The binder covered a patch of an archaeal transcription regulator of the Lrp/AsnC family. On one side, a helical stretch offered proline, glutamate, tyrosine and leucine. On the other, a polar loop ran between a serine and a methionine, both in strands. All structures and binding outcomes described here were predicted computationally, and none was measured in an experiment.

Target sequence: MVVDHARLGFTNHVFMGVDALPERYLDVGKEFRKVPEIRHAWSSSGDHMFMLELLARDNDHLQDVSDRIRKIAGVTRICPAVVKEALKGEV

Starting minibinder, 92 residues: SRVVSRIKRLFKRFRESAKGLSPELAAAIERGEELAEEFAERPELRDDPEALNGLRYFEGKLNKLEEKGDASDEEFARSAKDIVALLEAFLQ

Modelled complex:
């Protein structure tokens, strides 16, 4: 059975692009491990250095998590995208 | 070494893709070539997957600059300097 994250108190499934100063690449990557709301973190070769998968309870929680990520030394940009509907596959 | 080879190829591409070789770009390329040798002397870095991932990201940026066809020397110099900054951080 696929667990619906909204039923467990998480209403926002979010993917976030993160960019950072080149000299902070390693350290920023390490800091993601300290953020419990980050379920997955990837290095990326696309539009952003990192792609994160987050779960947040609501918009206020998402804002708090986003602020903590933005404040990681060396982070220069975050670009969140809230998942609205799965068009293919499981979420 | 996968890291060393990729560093060398990226800085060769900067030299070949820029219309001119501004002093800023030339300095970044020279530093990048020096960094390839420094990485070659460090067994722990030669095939480091995190270094490869960082280089792959910046290779993507260079691909886009080359696709534009009209990227400025300043844009190439900034991209080259970003790679230098990435690599220098790994050596520390």
């Amino acid at each position: 059975m696929v667990v619906d994250h909204a039923r467990l108190g998480f209403t926002n499934h979010v993917f976030m692009g993160v960019d950072a100063l080149p000299e902070r690449y390693l350290d920023v990557g390490k800091e993601f491990r300290k953020v419990p709301e980050i379920r997955h973190a990837w290095s990326s070769s696309g539009d952003h250095m990192f792609m994160l998968e987050l779960l947040a309870r609501d918009n206020d929680h998402l804002q708090d998590v986003s602020d903590r990520i933005r404040k990681i030394a060396g982070v220069t940009r975050i670009c969140p995208a809230v998942v609205k509907e799965a068009l293919k596959g499981e979420v | 070494s996968r890291v060393v080879s990729r560093i060398k190829r990226l800085f060769k591409r900067f030299r070949e893709s820029a219309k001119g070789l501004s002093p800023e770009l030339a300095a970044a390329i020279e530093r990048g070539e020096e960094l390839a040798e420094e990485f070659a002397e460090r067994p722990e870095l030669r095939d480091d997957p995190e270094a490869l991932n960082g280089l792959r990201y910046f290779e993507g940026k260079l691909n886009k600059l080359e696709e534009k066809g009209d990227a400025s020397d300043e844009e190439f110099a900034r991209s080259a300097k970003d790679i230098v900054a990435l690599l220098e951080a790994f050596l520390q």

The binder used its fourth and fifth helices. From helix 4, Glu50 lay against target Leu26, Asn53 hydrogen-bonded to Ser43, Tyr57 covered Ser45, His48 and Met49, Phe58 spanned Pro22 and Met49, and Lys64 formed a salt bridge with Asp47. From helix 5, Asp82, Leu86, Ala89 and Phe90 met target Pro22, Tyr25, Glu23 and Leu26, respectively. Each round mutated the best binder so far, called the reference, and was judged against it.

Round 1 tested Ala51Arg in helix 4, which ranked better and became the reference. Alanine had made no lasting contact, whereas arginine reached target Leu26, probably using the nonpolar stem of its long side chain. Elsewhere, the backbone of binder Gly54 gained a hydrogen bond to target Tyr25, and binder Ala85 and Leu86 settled against Pro22.

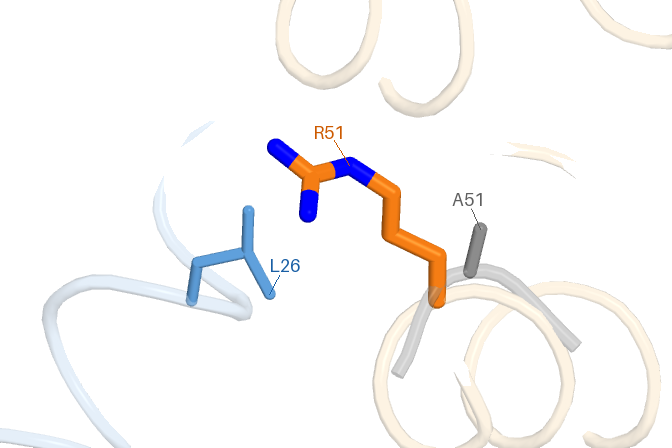
Ala51Arg beside target Leu26, with the old side chain in gray, the new one in orange and the target in blue. Each close-up shows one of several predicted models, with close polar atoms joined by dashes; only those that persist from model to model count as bonds in the text.

In round 2, Gly54Trp came out far behind in the prediction. The glycine backbone in helix 4 had been hydrogen-bonded to target Tyr25, and with tryptophan there the binder could not be placed reliably. The helix probably passed too close to the target to accommodate a large ring.

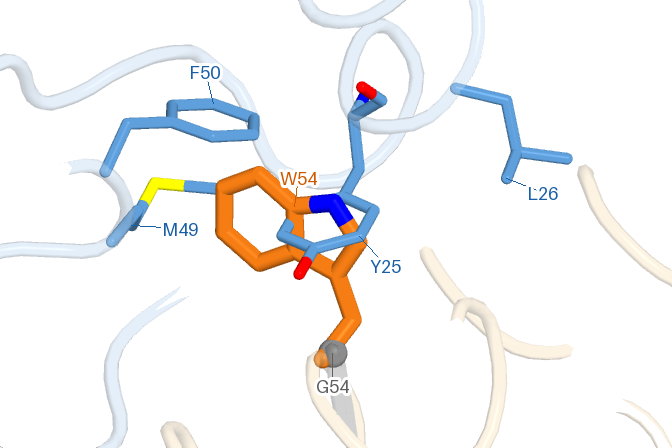
Gly54Trp laid onto the earlier pose, with target Tyr25, Leu26, Met49 and Phe50.

Round 3 brought Arg56Tyr/Phe58His, both in helix 4, and predicted affinity decreased. Neither residue at position 56 engaged the target steadily. His58 kept target Pro22 but lost Met49, and binder Ala85 also left Pro22. The smaller, more polar ring may have suited this nonpolar spot poorly, although the two mutations were not tested separately.

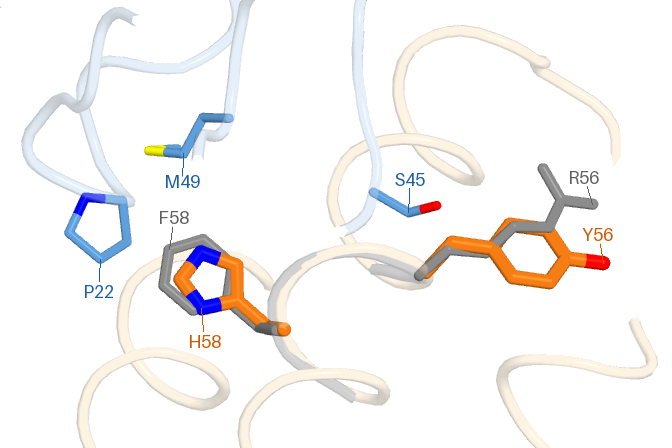
Arg56Tyr/Phe58His with target Pro22, Ser45 and Met49.

Glu50Gln/Phe90Asn, in round 4, ranked far worse. Glu50 had rested on target Leu26, and Phe90 on Tyr25 and Leu26, but their replacements only grazed the surface. Binder Tyr57 gained a hydrogen bond to the target's Asp47 backbone, while the Gly54 hydrogen bond and Lys64 salt bridge disappeared. Exchanging a broad ring for a small amide plausibly loosened the whole fit.

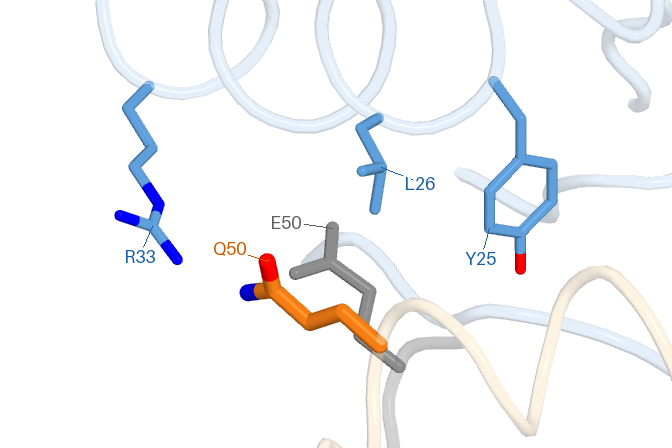
Glu50Gln near target Tyr25, Leu26 and Arg33.

Round 5 combined Glu50Gln/Phe58Tyr and ranked about level, so the reference stayed. Gln50 lay on target Leu26 as glutamate had, and Tyr58 preserved the contacts with Pro22 and Met49. Since glutamine was tolerated here, Phe90Asn looked the likelier cause of the previous drop.

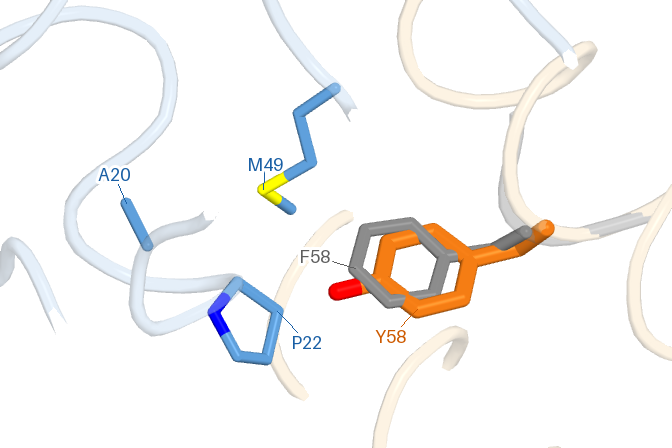
Phe58Tyr beside target Ala20, Pro22 and Met49.

With Ala85Val/Leu86Trp in round 6, predicted affinity decreased sharply. Both of these helix 5 positions had touched target Pro22, and Leu86 had also met Tyr25. The variant had no dependable binding arrangement, suggesting that the added bulk at one or both sites overfilled a snug space.

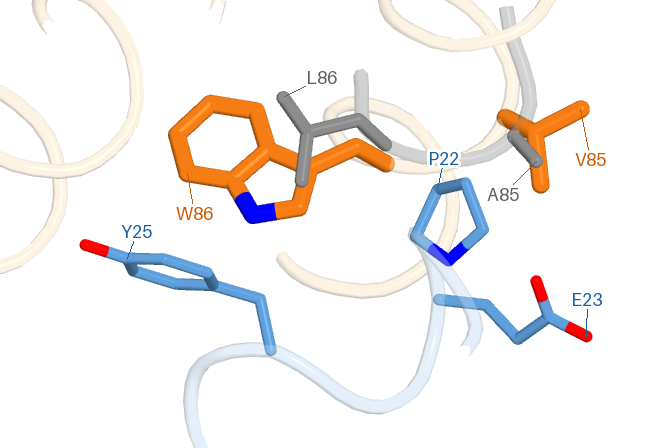
Ala85Val/Leu86Trp with target Pro22, Glu23 and Tyr25.

Round 7, Glu50Lys/Gly54Leu, ranked far worse. In the reference, Glu50 met target Leu26 and the Gly54 backbone bonded to Tyr25, but the variant's placement was too uncertain to assign contacts. Taken with round 2, this pointed to crowding at position 54, though the charge reversal could have contributed.

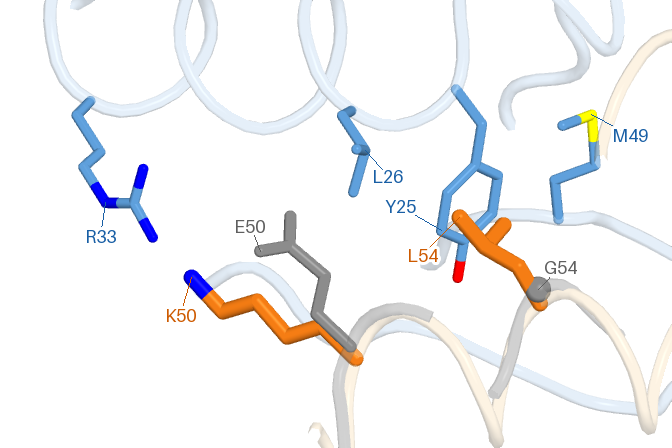
Glu50Lys/Gly54Leu superimposed on the earlier pose, with target Tyr25, Leu26, Arg33 and Met49.

In round 8, Lys64Arg/Leu86Met came out ahead in the prediction, and both mutations joined Arg51 in the reference. Position 64 traded its salt bridge with target Asp47 for hydrogen bonds to the backbone of Ser45 and Gly46. Arginine's several donor groups suit an exposed loop backbone. Met86 kept leucine's contacts with target Pro22 and Tyr25, perhaps fitting more easily with its flexible, unbranched chain. Either mutation could have supplied the gain.

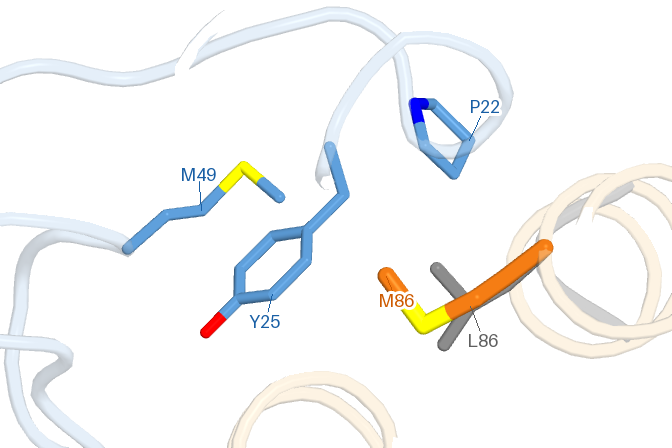
Leu86Met among target Pro22, Tyr25 and Met49.

Round 9 introduced Phe58His/Asp82Pro, which ranked far worse. Histidine again lost target Met49, and binder Ala85 again parted from Pro22. Pro82 still touched target Pro22, as aspartate had. Proline lacks a backbone amide hydrogen, however, and may have disturbed helix 5 on top of any cost from histidine.

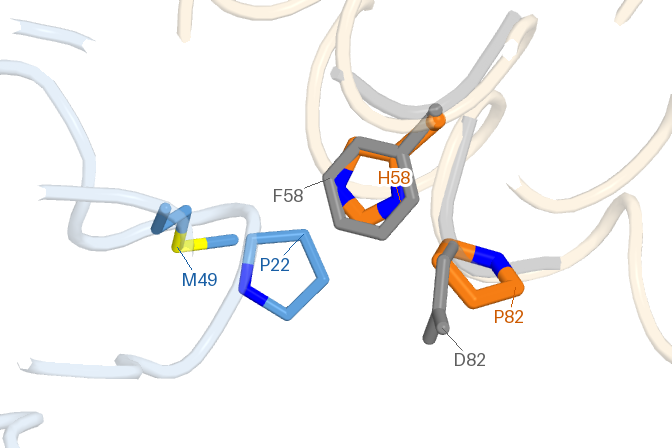
Phe58His/Asp82Pro with target Pro22 and Met49.

Phe58Leu/Phe90His, in round 10, left predicted affinity about unchanged and was not kept. Leu58 lost target Met49 and only brushed Pro22, binder Ala85 lost Pro22, and His90 took over phenylalanine's contact with Leu26. The contacts did not explain the level result. It suggested that the same losses alone could not account for the His58 outcomes, and that polarity might matter more.

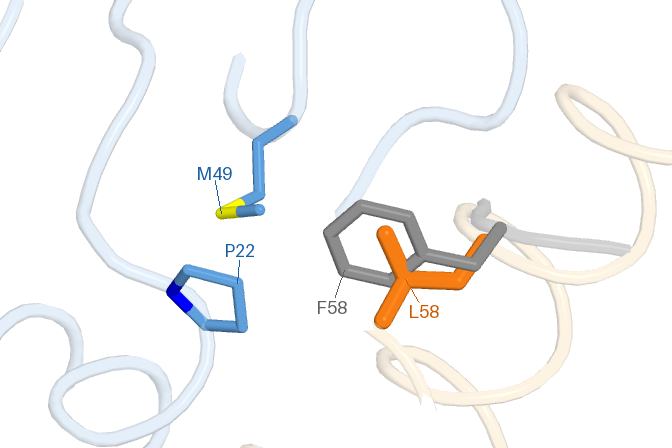
Phe58Leu near target Pro22 and Met49.

Round 11 tried Arg56His/Met86Phe, and the variant fell far behind in the prediction. Position 56 only skimmed the target loop before and after. Phe86 still met target Pro22 and Tyr25, but binder Arg51 lost Leu26, and Asn53 lost both its hydrogen bond and its packing with Ser43. A rigid ring on helix 5 may have levered part of helix 4 away.

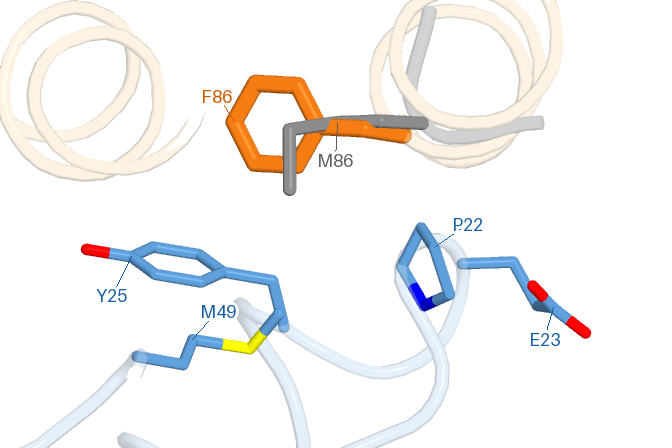
Met86Phe with target Pro22, Glu23, Tyr25 and Met49.

In round 12, Glu50Leu/Arg51His ranked worse. Both positions stayed against target Leu26, and Leu50 even added packing and a backbone hydrogen bond with Tyr25. The contacts therefore gave no clear reason for the decline, a reminder that touching more of the target need not improve a design.

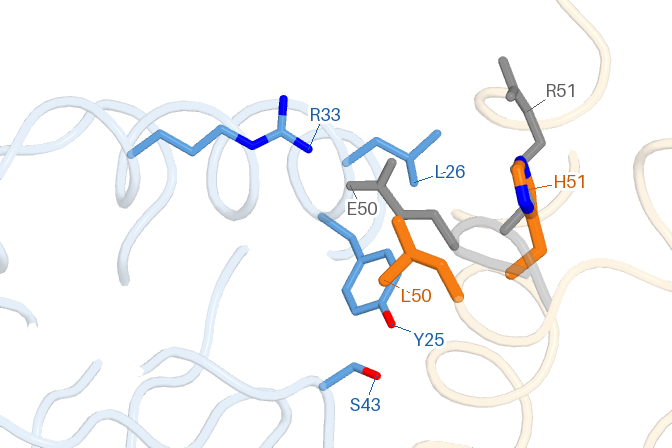
Glu50Leu/Arg51His with target Tyr25, Leu26, Arg33 and Ser43.

Round 13 paired Arg51Phe/Tyr57Ile, and predicted affinity decreased steeply. Arg51 had leaned on target Leu26, and Tyr57 had stretched across Ser45, His48 and Met49. No trustworthy complex emerged for the variant. A short, branched isoleucine probably could not replace tyrosine's flat face, although the change at 51 may have shared the blame.

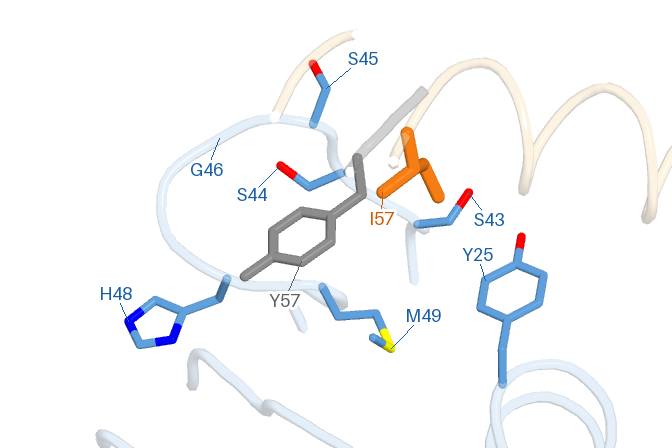
Tyr57Ile with target Tyr25, Ser43 to Gly46, His48 and Met49.

Met86Phe/Ala89Lys followed in round 14 and ranked far worse. Met86 had sat against target Pro22 and Tyr25, and Ala89 against Glu23, but the mutated binder found no convincing position. Any attraction between lysine and that glutamate seemed insufficient to offset the extra bulk on helix 5.

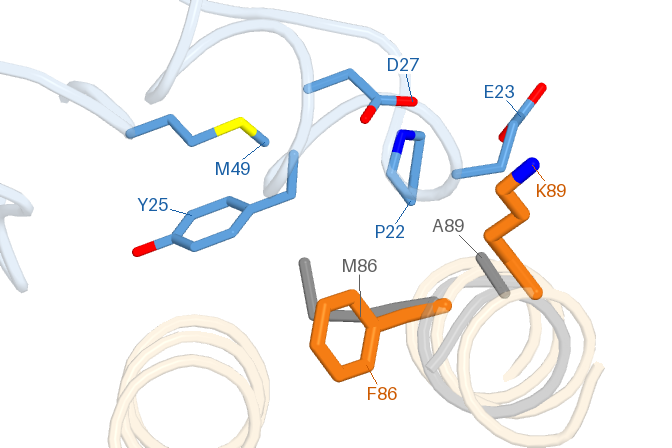
Met86Phe/Ala89Lys with target Pro22, Glu23, Tyr25 and Asp27.

In round 15, Glu50Lys/Asn53Ile came out behind in the prediction. Lys50 retained target Leu26 and added packing and a backbone hydrogen bond with Tyr25. Ile53 lay against Ser43 and Ser44 without asparagine's hydrogen bond, and binder Arg64 lost its bond to Gly46. Covering serine hydroxyls with a nonpolar side chain was a plausible cost, though it was not isolated.

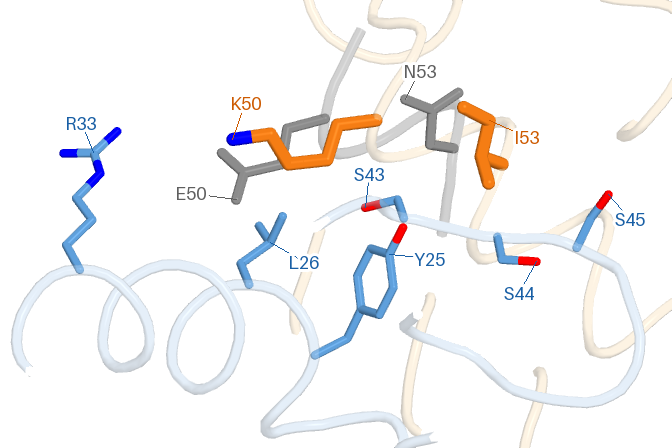
Glu50Lys/Asn53Ile with target Tyr25, Leu26, Arg33 and Ser43 to Ser45.

Round 16 tested Phe58Tyr/Ala80Gly, and predicted affinity increased, so both were carried forward. Tyr58 met target Pro22 and Met49 just as phenylalanine had, while position 80 in helix 5 made no persistent contact in either form. The contacts left the gain unexplained. Tyr58 had ranked level with a different partner in round 5, so neither mutation could take the credit alone.

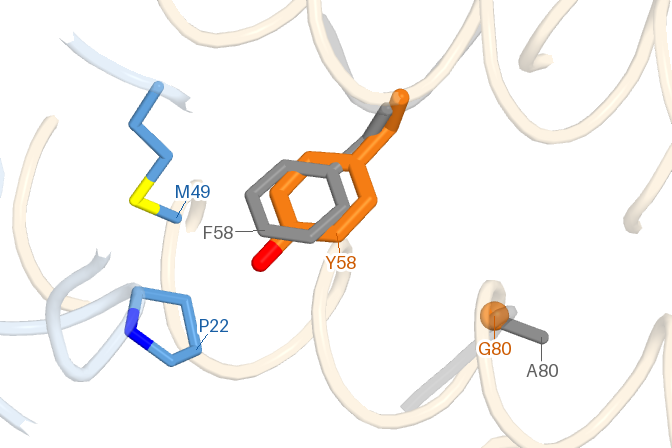
Phe58Tyr/Ala80Gly with target Pro22 and Met49.

Gly20Lys/Arg51Tyr, in round 17, ranked worse. Binder position 20, in a loop, had no stable contact before or after, and Tyr51 touched target Leu26 as arginine had. The contacts offered no cause. Every variant with a ring at 51 had fallen behind, but losing a flexible loop glycine might also have mattered.

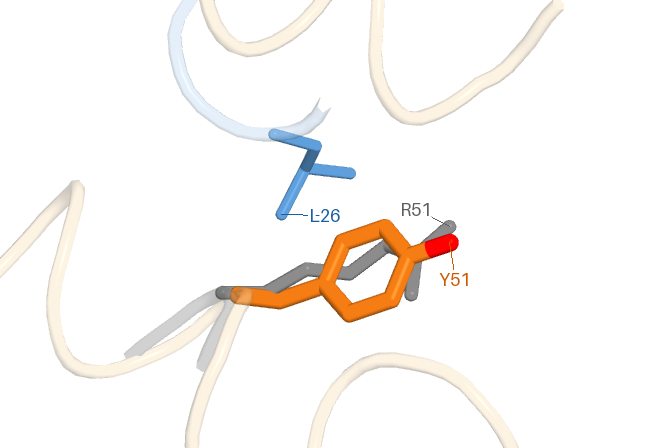
Arg51Tyr beside target Leu26.

In round 18, Arg56Leu/Tyr58Lys came out far behind in the prediction. Position 56 still only grazed target Ser45. Lys58 kept Pro22 but lost Met49, while binder Asn53 and Ala85 stopped packing against Ser43 and Pro22, respectively. A charge was probably unwelcome on this nonpolar patch, consistent with the histidine variants at 58.

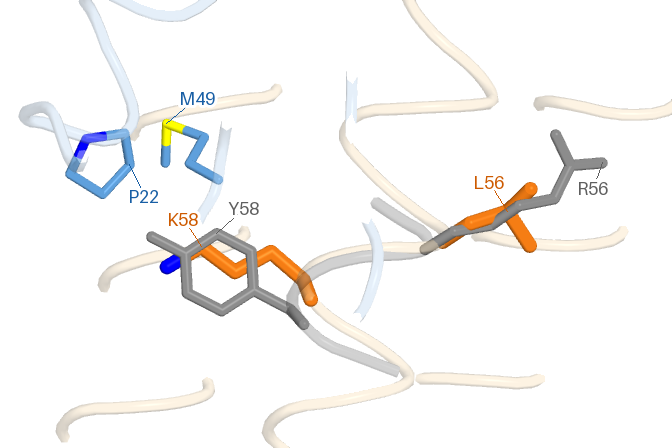
Arg56Leu/Tyr58Lys with target Pro22 and Met49.

The best design overall was the reference from round 16, carrying Ala51Arg/Phe58Tyr/Lys64Arg/Ala80Gly/Leu86Met. It ranked far better than the start, and its interface was predicted with confidence.

Final sequence: SRVVSRIKRLFKRFRESAKGLSPELAAAIERGEELAEEFAERPELRDDPERLNGLRYYEGKLNRLEEKGDASDEEFARSGKDIVAMLEAFLQ

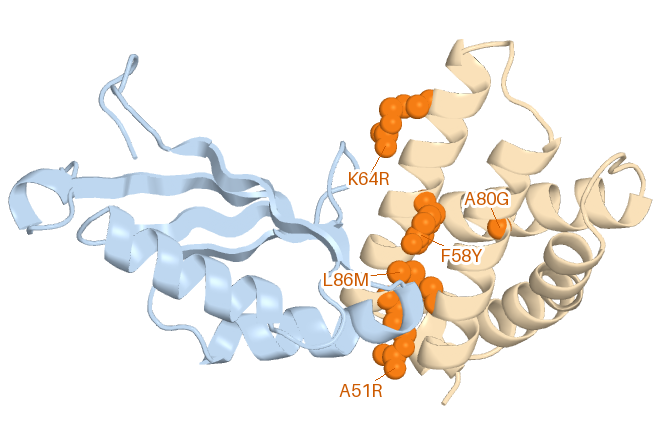
The whole final complex, with the target in pale blue, the binder in pale orange and the side chains that differ from the start as orange spheres.

The predictions favored a close, largely nonpolar fit over target Pro22, Tyr25, Leu26 and Met49. On the binder, that meant glycine at 54 for a close backbone approach, tyrosine or phenylalanine at 58, flexible methionine or leucine at 86, small alanines at 85 and 89, and phenylalanine at 90. Leucine at 58 and histidine at 90 were tolerated together. Arginine at 51, reaching target Leu26, was the only gain traced to a single mutation. Along target Ser43 and the adjoining loop, the predictions favored hydrogen bonds from binder Asn53 and Arg64, with the ring of Tyr57 over target His48 and Met49.

The predictions disfavored bulk at binder position 54, rings at 51 or 86, histidine or lysine at 58, isoleucine at 53 or 57, proline at 82 and asparagine at 90. Apart from tryptophan at 54, these warnings were inferred from paired mutations. Overall, the modelled target preferred a binder that covered its nonpolar side chains without crowding them and offered hydrogen bonds to its polar loop.